Recognition of a Bacteroidales carboxypeptidase-like regulatory domain by a helical minibinder

A protein surface that mixes exposed hydrocarbon, acidic side chains and open stretches of backbone poses a problem of desolvation. Covering the hydrocarbon is favorable, but each polar group covered along with it loses water and needs a new partner. The target here, a carboxypeptidase-like regulatory domain-containing protein from Bacteroidales, presents such a surface across its strands and loops.

The target sequence, which may be one domain of the protein, is: MKKLAVILIATILAANVVSARNDDKKEAKSSNTSSMVKTIKGVVVDKTTGEGLAGASVMVNDKVIYTDFEGNFSVKLSEPKAKIRVGLISYSTTELEINKNLNELKVELDAVE

The starting binder, whose 78 residues engage the site through two helices, is: SLEELRREKARIERKREKFLRQRELQEEQMREDFKRDGASEEEQRKSLRDFYDMVAKLMSDFDAALRELDELIAEAEQ

Co-folded model of the target and the binder:
Amino acid sequence: MKKLAVILIATILAANVVSARNDDKKEAKSSNTSSMVKTIKGVVVDKTTGEGLAGASVMVNDKVIYTDFEGNFSVKLSEPKAKIRVGLISYSTTELEINKNLNELKVELDAVE
Amino acid sequence: SLEELRREKARIERKREKFLRQRELQEEQMREDFKRDGASEEEQRKSLRDFYDMVAKLMSDFDAALRELDELIAEAEQ
Repeated sequence: MKKLAVILIATILAANVVSARNDDKKEAKSSNTSSMVKTIKGVVVDKTTGEGLAGASVMVNDKVIYTDFEGNFSVKLSEPKAKIRVGLISYSTTELEINKNLNELKVELDAVE
Repeated sequence: SLEELRREKARIERKREKFLRQRELQEEQMREDFKRDGASEEEQRKSLRDFYDMVAKLMSDFDAALRELDELIAEAEQ
């Protein structure tokens, strides 16, 4: 327990998990609910090897965060949707849209020759 | 098992080495990007500081994981 220095990788098998329900509350109060901050967790991996990529940049709304040594990251989303841009030197940059229905996501980067 | 611990240590060592090589290339690319984009001195300093802070944190995390694995390996060898 106290020796959990090795981070267990939470693997998200498919972005499809993020399409769970986004059934907004519908009524007049929905806009207030959609302003709540949602934490979305993800992992950035090498598409060919599946290895987590340490130090990859994740840009959200002009702010940059970096993945940990196993490729994990966490982003807080206050808007209903946002575009993120994920990059690492020697890899192609990937852009994708995220939304508050997402709990977790997996970003695969292609190595540049 | 001892074999699994040694394999995990080697994996983390390889990631650490790869990260160090990427760090050098990434810093160079950032500086070229600053020139191309006309970044202000304040923007450059903040971006480089954030990058260096990330590097320091990751190196600390790599080294801590390796230290923990060395302790576990030593225990398993007894």

Every structure and outcome described here is a computed prediction, not a measurement. Each design is made from, and compared with, the best one so far, called the parent.

1. The binder bearing E8→D/D50→T is predicted to stick to the target less well than the parent. Shortening residue 8 withdraws an acid from the like charge of target E70, while residue 50 only grazes target Y66 in either form. The binder shifts, its I12 meeting target F69 and its K15 losing a salt bridge to target E51. Neither mutation can be blamed alone, and both are dropped.

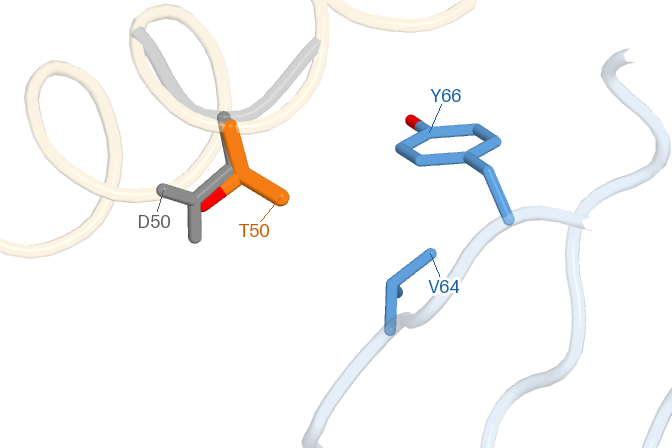
D50→T near target V64 and Y66, with the parent overlaid on the new pose; the old side chain is gray, the new one orange and target residues blue. The close-ups each come from a single predicted structure, whose polar contacts are dashed; the discussion ignores those that don't recur across predictions.

2. In a word, the prediction for L58→N is better. Leucine, on the second helix, lies against target A54, D68 and F69. Asparagine stays against D68 and F69 and adds hydrogen bonds to the backbone of target T67 and F69; as the pose adjusts, binder F51 reaches target Y66. The amide probably satisfies backbone groups that leucine can only cover. This design becomes the parent.

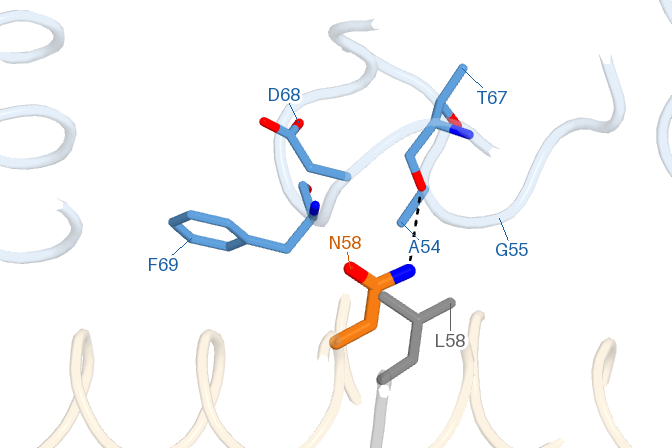
L58→N among target A54, G55, T67, D68 and F69.

3. The N58→M variant seems, as modelled, to bind less strongly than the parent. Methionine recovers the contacts that leucine made with target A54, D68 and F69 but forfeits the backbone hydrogen bonds, and binder F62 leaves target A54. This supports the inference that the position rewards polar pairing over hydrophobic cover. N58 stays.

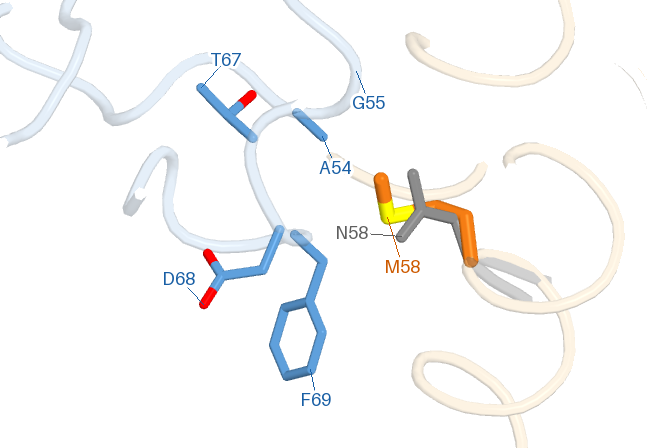
N58→M beside target A54, T67, D68 and F69, with the parent overlaid on the new pose.

4. With A64→E, the binder is expected to hold the target about as well as the parent does. Neither alanine nor glutamate at this second-helix position makes a lasting contact, so the added charge apparently has little to act on. The mutation is not kept.

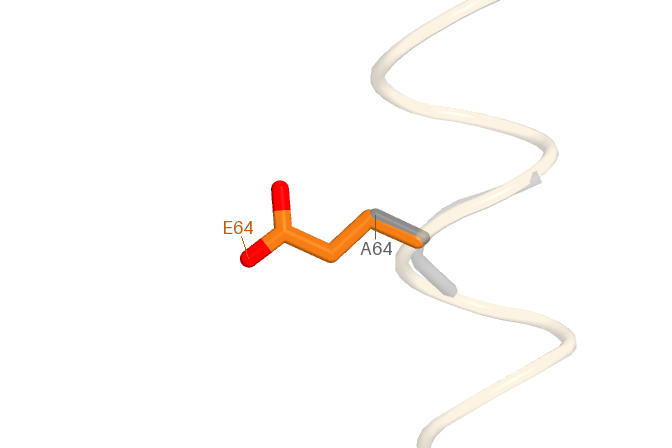
A64→E, with the parent overlaid on the new pose and no target residue near enough to draw.

5. The computed effect of I12→K is best summed up as neutral. Isoleucine, on the first helix, has no steady partner, whereas lysine forms a salt bridge with target E70. An exposed ion pair often barely repays the cost of shedding water, which may be the case here. The parent is unchanged.

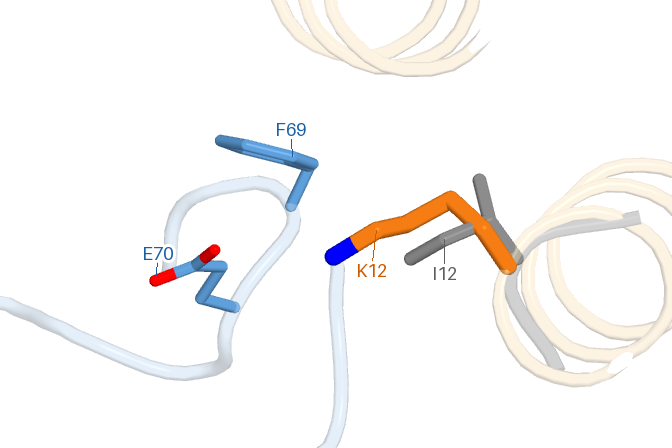
I12→K near target F69 and E70, with the parent overlaid on the new pose.

6. It appears from the prediction that the Q22→W variant binds more weakly than the parent. Glutamine, on the first helix, rests on target L88 and I89 and hydrogen-bonds to the I89 backbone. Tryptophan extends the contact to target L53 and Y91 but loses that bond, and binder K18 loses its own to Y91. The large ring may displace its neighbors, so a wider footprint need not mean a better fit. It is discarded.

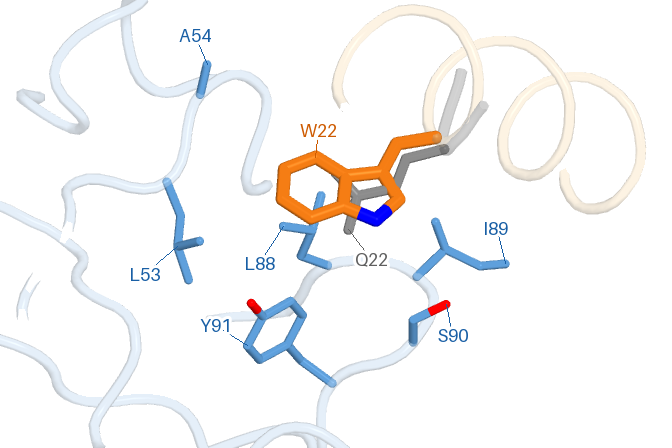
Q22→W among target L53, L88, I89 and Y91.

7. The binder carrying K15→Q is predicted to stick about as well as the parent. Lysine, on the first helix, lies along target E51 and hydrogen-bonds to the backbone of target G52 and F69. Glutamine instead bonds to E51. One polar arrangement seems to substitute for the other, and K15 is retained.

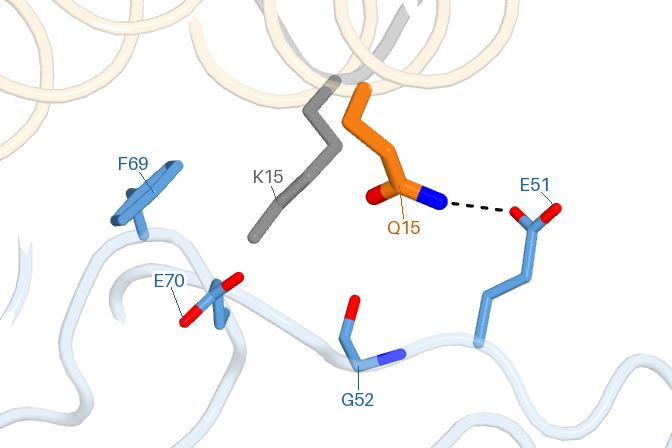
K15→Q beside target E51, G52, F69 and E70.

8. For Q26→L, the predicted verdict is far worse. Both side chains reach from the first helix to target I89, but only glutamine can hydrogen-bond to its backbone. The pose changes, and on the other helix binder F51 parts from target Y66. The amide may therefore help set the register of the whole binder, even though it sits beside a hydrophobic residue. Q26 stays.

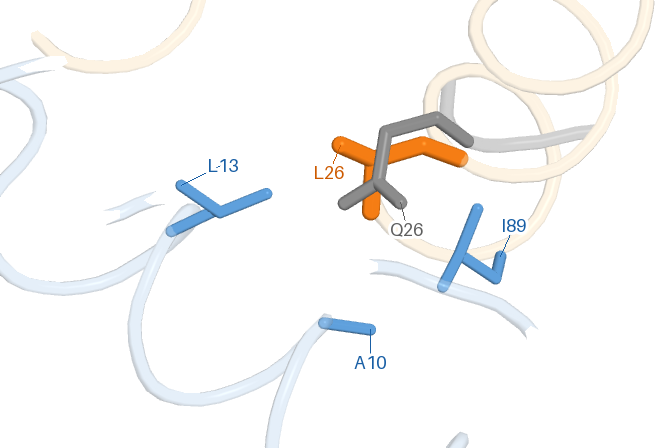
Q26→L with target A10, L13 and I89, the parent overlaid on the new pose.

9. The I12→Y/Q22→L variant is computed to bind more strongly than the parent. Where isoleucine had no stable contact, tyrosine lies against target F69 and E70 and hydrogen-bonds to E70. Leucine keeps the contact with target L88 and I89, a chemically apt pairing, but gives up the backbone bond. Elsewhere, binder R11 loses a salt bridge to target E51, binder K15 its bond to target G52, and binder A65 its contact with target F69. The gains evidently outweigh these losses, though the credit cannot be divided between the mutations. Both pass into the new parent.

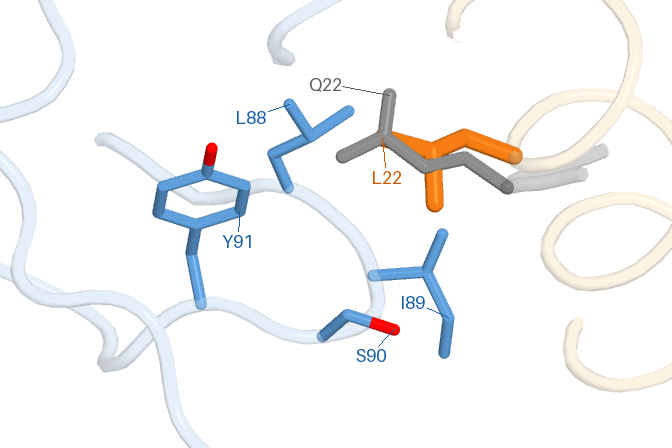
Q22→L beside target L88, I89, S90 and Y91.

10. The binder bearing N58→W/L69→V is predicted to stick far less well than the parent. No reliable pose emerges, so the new contacts cannot be described. Binder L69 had no steady contact, whereas N58 bonded to the target backbone. Forcing a bulky ring into that polar site is the likelier cause, but an effect of valine on the binder's fold cannot be excluded. Both are rejected.

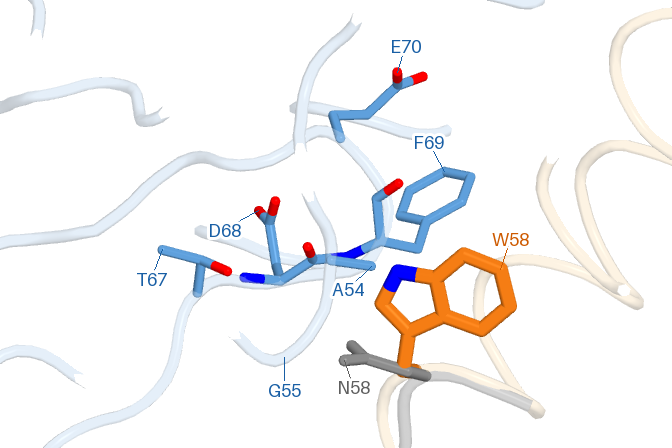
N58→W, laid onto the parent's pose, among target A54, T67, D68, F69 and E70.

11. Neutral is the word for the modelled effect of M30→L/A64→E. Residue 30, on the first helix, gives up a glancing touch on target Y66, and residue 64 remains without a partner. Binder Q26 gains a hydrogen bond to the backbone of target G55, with no evident net benefit. Neither mutation is adopted.

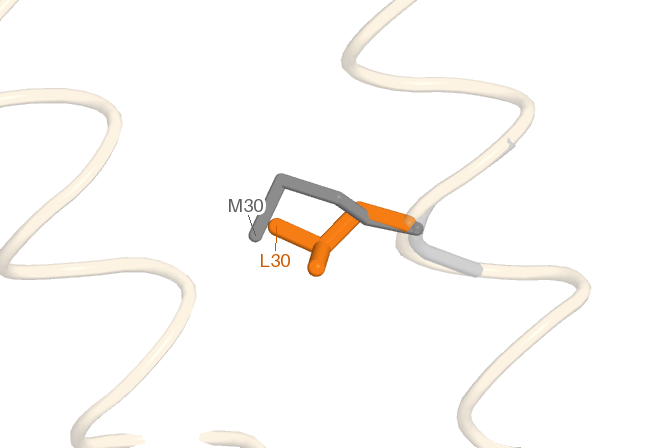
M30→L, with the parent overlaid on the new pose and no target residue within drawing range.

12. The K15→M variant seems in the prediction to bind about as strongly as the parent. Lysine here touches target E51, bonds to the backbone of target F69 and pairs with target E70. Methionine simply rests on target G52, and binder K18 no longer lies against target Y91. As with glutamine, the positive charge looks dispensable, although the parent keeps it.

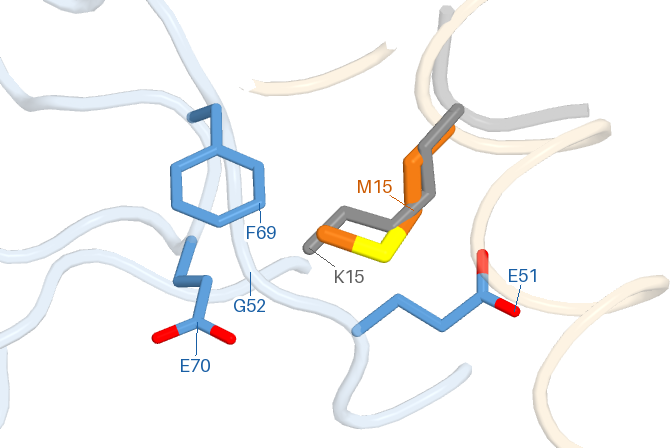
K15→M near target E51, G52, F69 and E70.

13. With D61→L, the binder is expected to hold the target less well than the parent. Aspartate and leucine both lean on target F69 from the second helix. Leucine might seem the natural partner for an aromatic ring, and although the pose shifts, the contacts do not explain the loss. D61 stays.

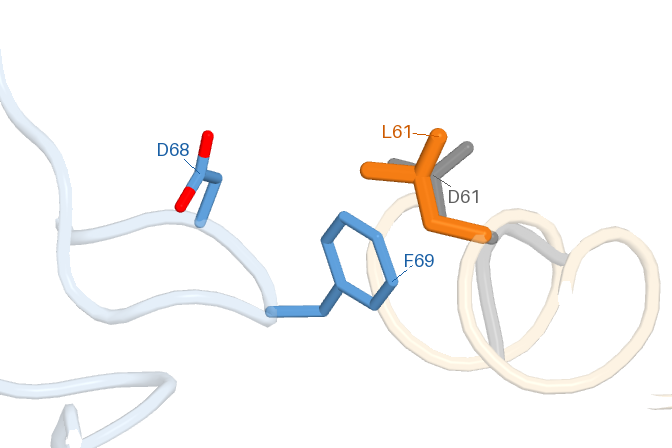
D61→L beside target D68 and F69, with the parent overlaid on the new pose.

14. In a word, E42→A/R49→Q is computed to be neutral. Both positions lie on the second helix and lack steady contact with the target before and after. Removing an acid and a base together also preserves the net charge. The parent stands.

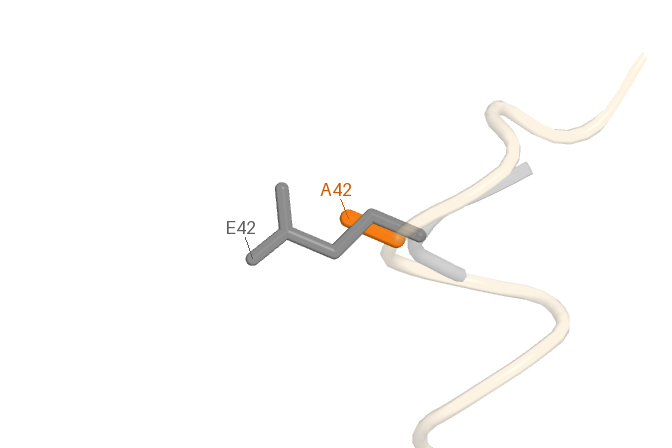
E42→A, with no target residue close enough to show.

15. It seems that the E3→A/A64→E variant matches the parent in predicted binding. Binder residue 3, at the start of the first helix, has no lasting contact in either form. The new glutamate brushes target K3, presumably too lightly for the opposite charges to matter. The pair is set aside.

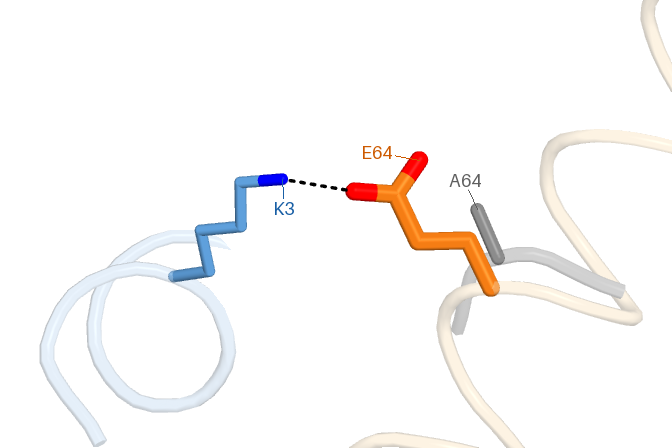
A64→E near target K3.

16. The binder bearing A64→E alone, now made from the parent containing Y12 and L22, is predicted to stick about as well as that parent. Neither side chain engages the target steadily, which suggests that the brush with target K3 was incidental. Alanine remains.

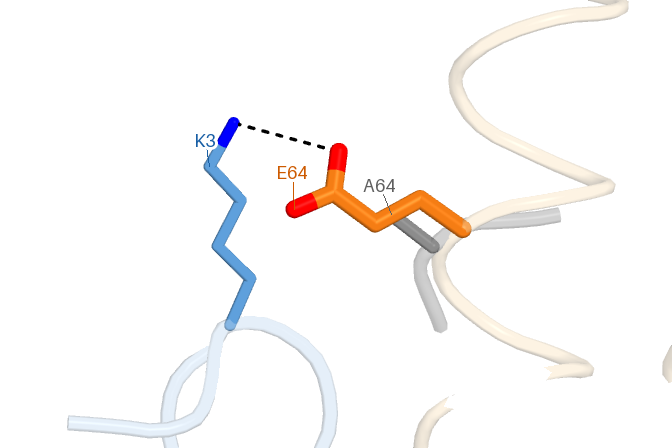
A64→E, shown with target K3.

17. The modelled result of E8→T comes down to neutral. Glutamate has no persistent contact in this parent, and threonine only skims target T11. This end of the first helix appears to contribute little to recognition, and the mutation is not carried forward.

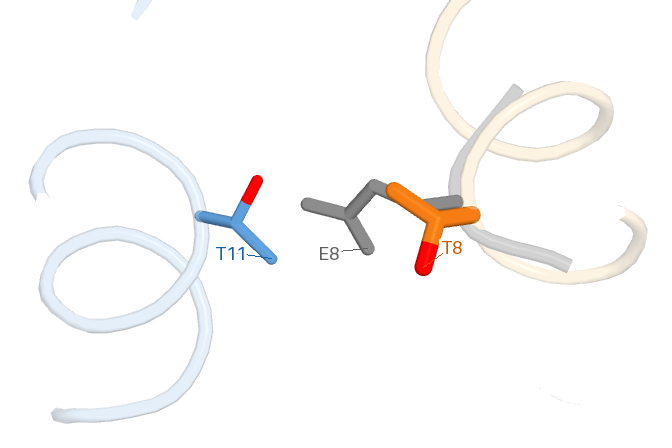
E8→T near target T11.

18. The F51→L/F62→I variant is predicted to bind far less strongly than the parent. On the second helix, residue 51 loses target Y66, while residue 62 keeps target F69 but loses target A54. Binder K15 gains contact with F69, but binder L25, N58 and D61 lose their respective holds on target I89, the T67 backbone and F69. The smaller side chains seem to unseat the interface broadly, though their separate shares are unknown. Both phenylalanines stay.

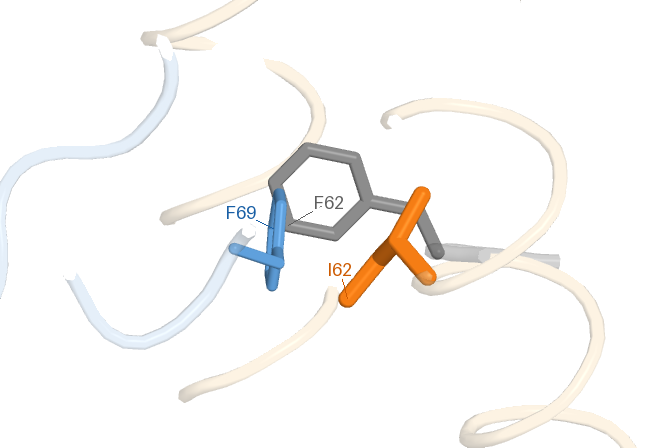
F62→I beside target F69, with the parent overlaid on the new pose.

19. With L20→I, the binder is expected to hold the target about as well as the parent. This exchange of isomers on the first helix involves no steady contact before or after, and it is not kept.

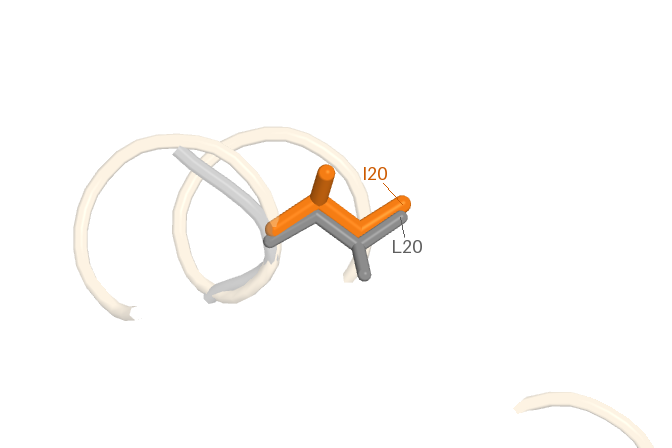
L20→I, with no target residue near enough to draw.

The best design overall is design 9, which carries I12→Y/Q22→L/L58→N. It is predicted to bind far better than the starting binder, and its interface is modelled with confidence.

Its sequence is: SLEELRREKARYERKREKFLRLRELQEEQMREDFKRDGASEEEQRKSLRDFYDMVAKNMSDFDAALRELDELIAEAEQ

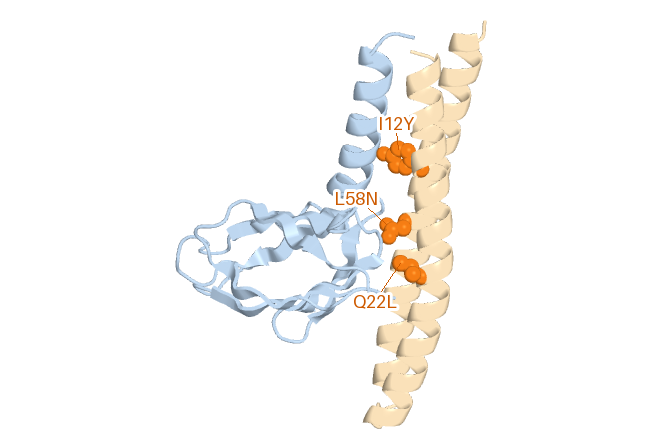
The whole final complex, with the target pale blue, the binder pale orange and the side chains that differ from the start as orange spheres.

The predictions favor a binder that covers the target's hydrophobic side chains while pairing with the backbone beside them. The clearest preferences are for amides: asparagine at binder position 58, facing the backbone of target T67 and F69, and glutamine at 26, beside target I89. The backbone bond of Q26 is not a steady feature of the final model, so its role is less certain than that of N58.

Around these, the favored surface is largely aromatic and aliphatic. Binder F51 and M54 cover target Y66, binder F19 and F62 meet target A54, and binder Y12, D61 and F62 surround target F69. Binder L22, L25 and Q29 gather on target I89, and binder K18 bonds to target Y91. Within the binder, Y12 and L22 are supported only as a pair, as are F51 and F62, while F19, K18, L25, Q29 and M54 are never varied.

The predictions disfavor hydrophobic replacements at binder positions 26, 58 and 61, tryptophan at 22, and shrinking the phenylalanines at 51 and 62 together. Position 15 accepts lysine, glutamine or methionine, and little is expected from adding a lysine at 12 or from changing residues that lie outside the interface.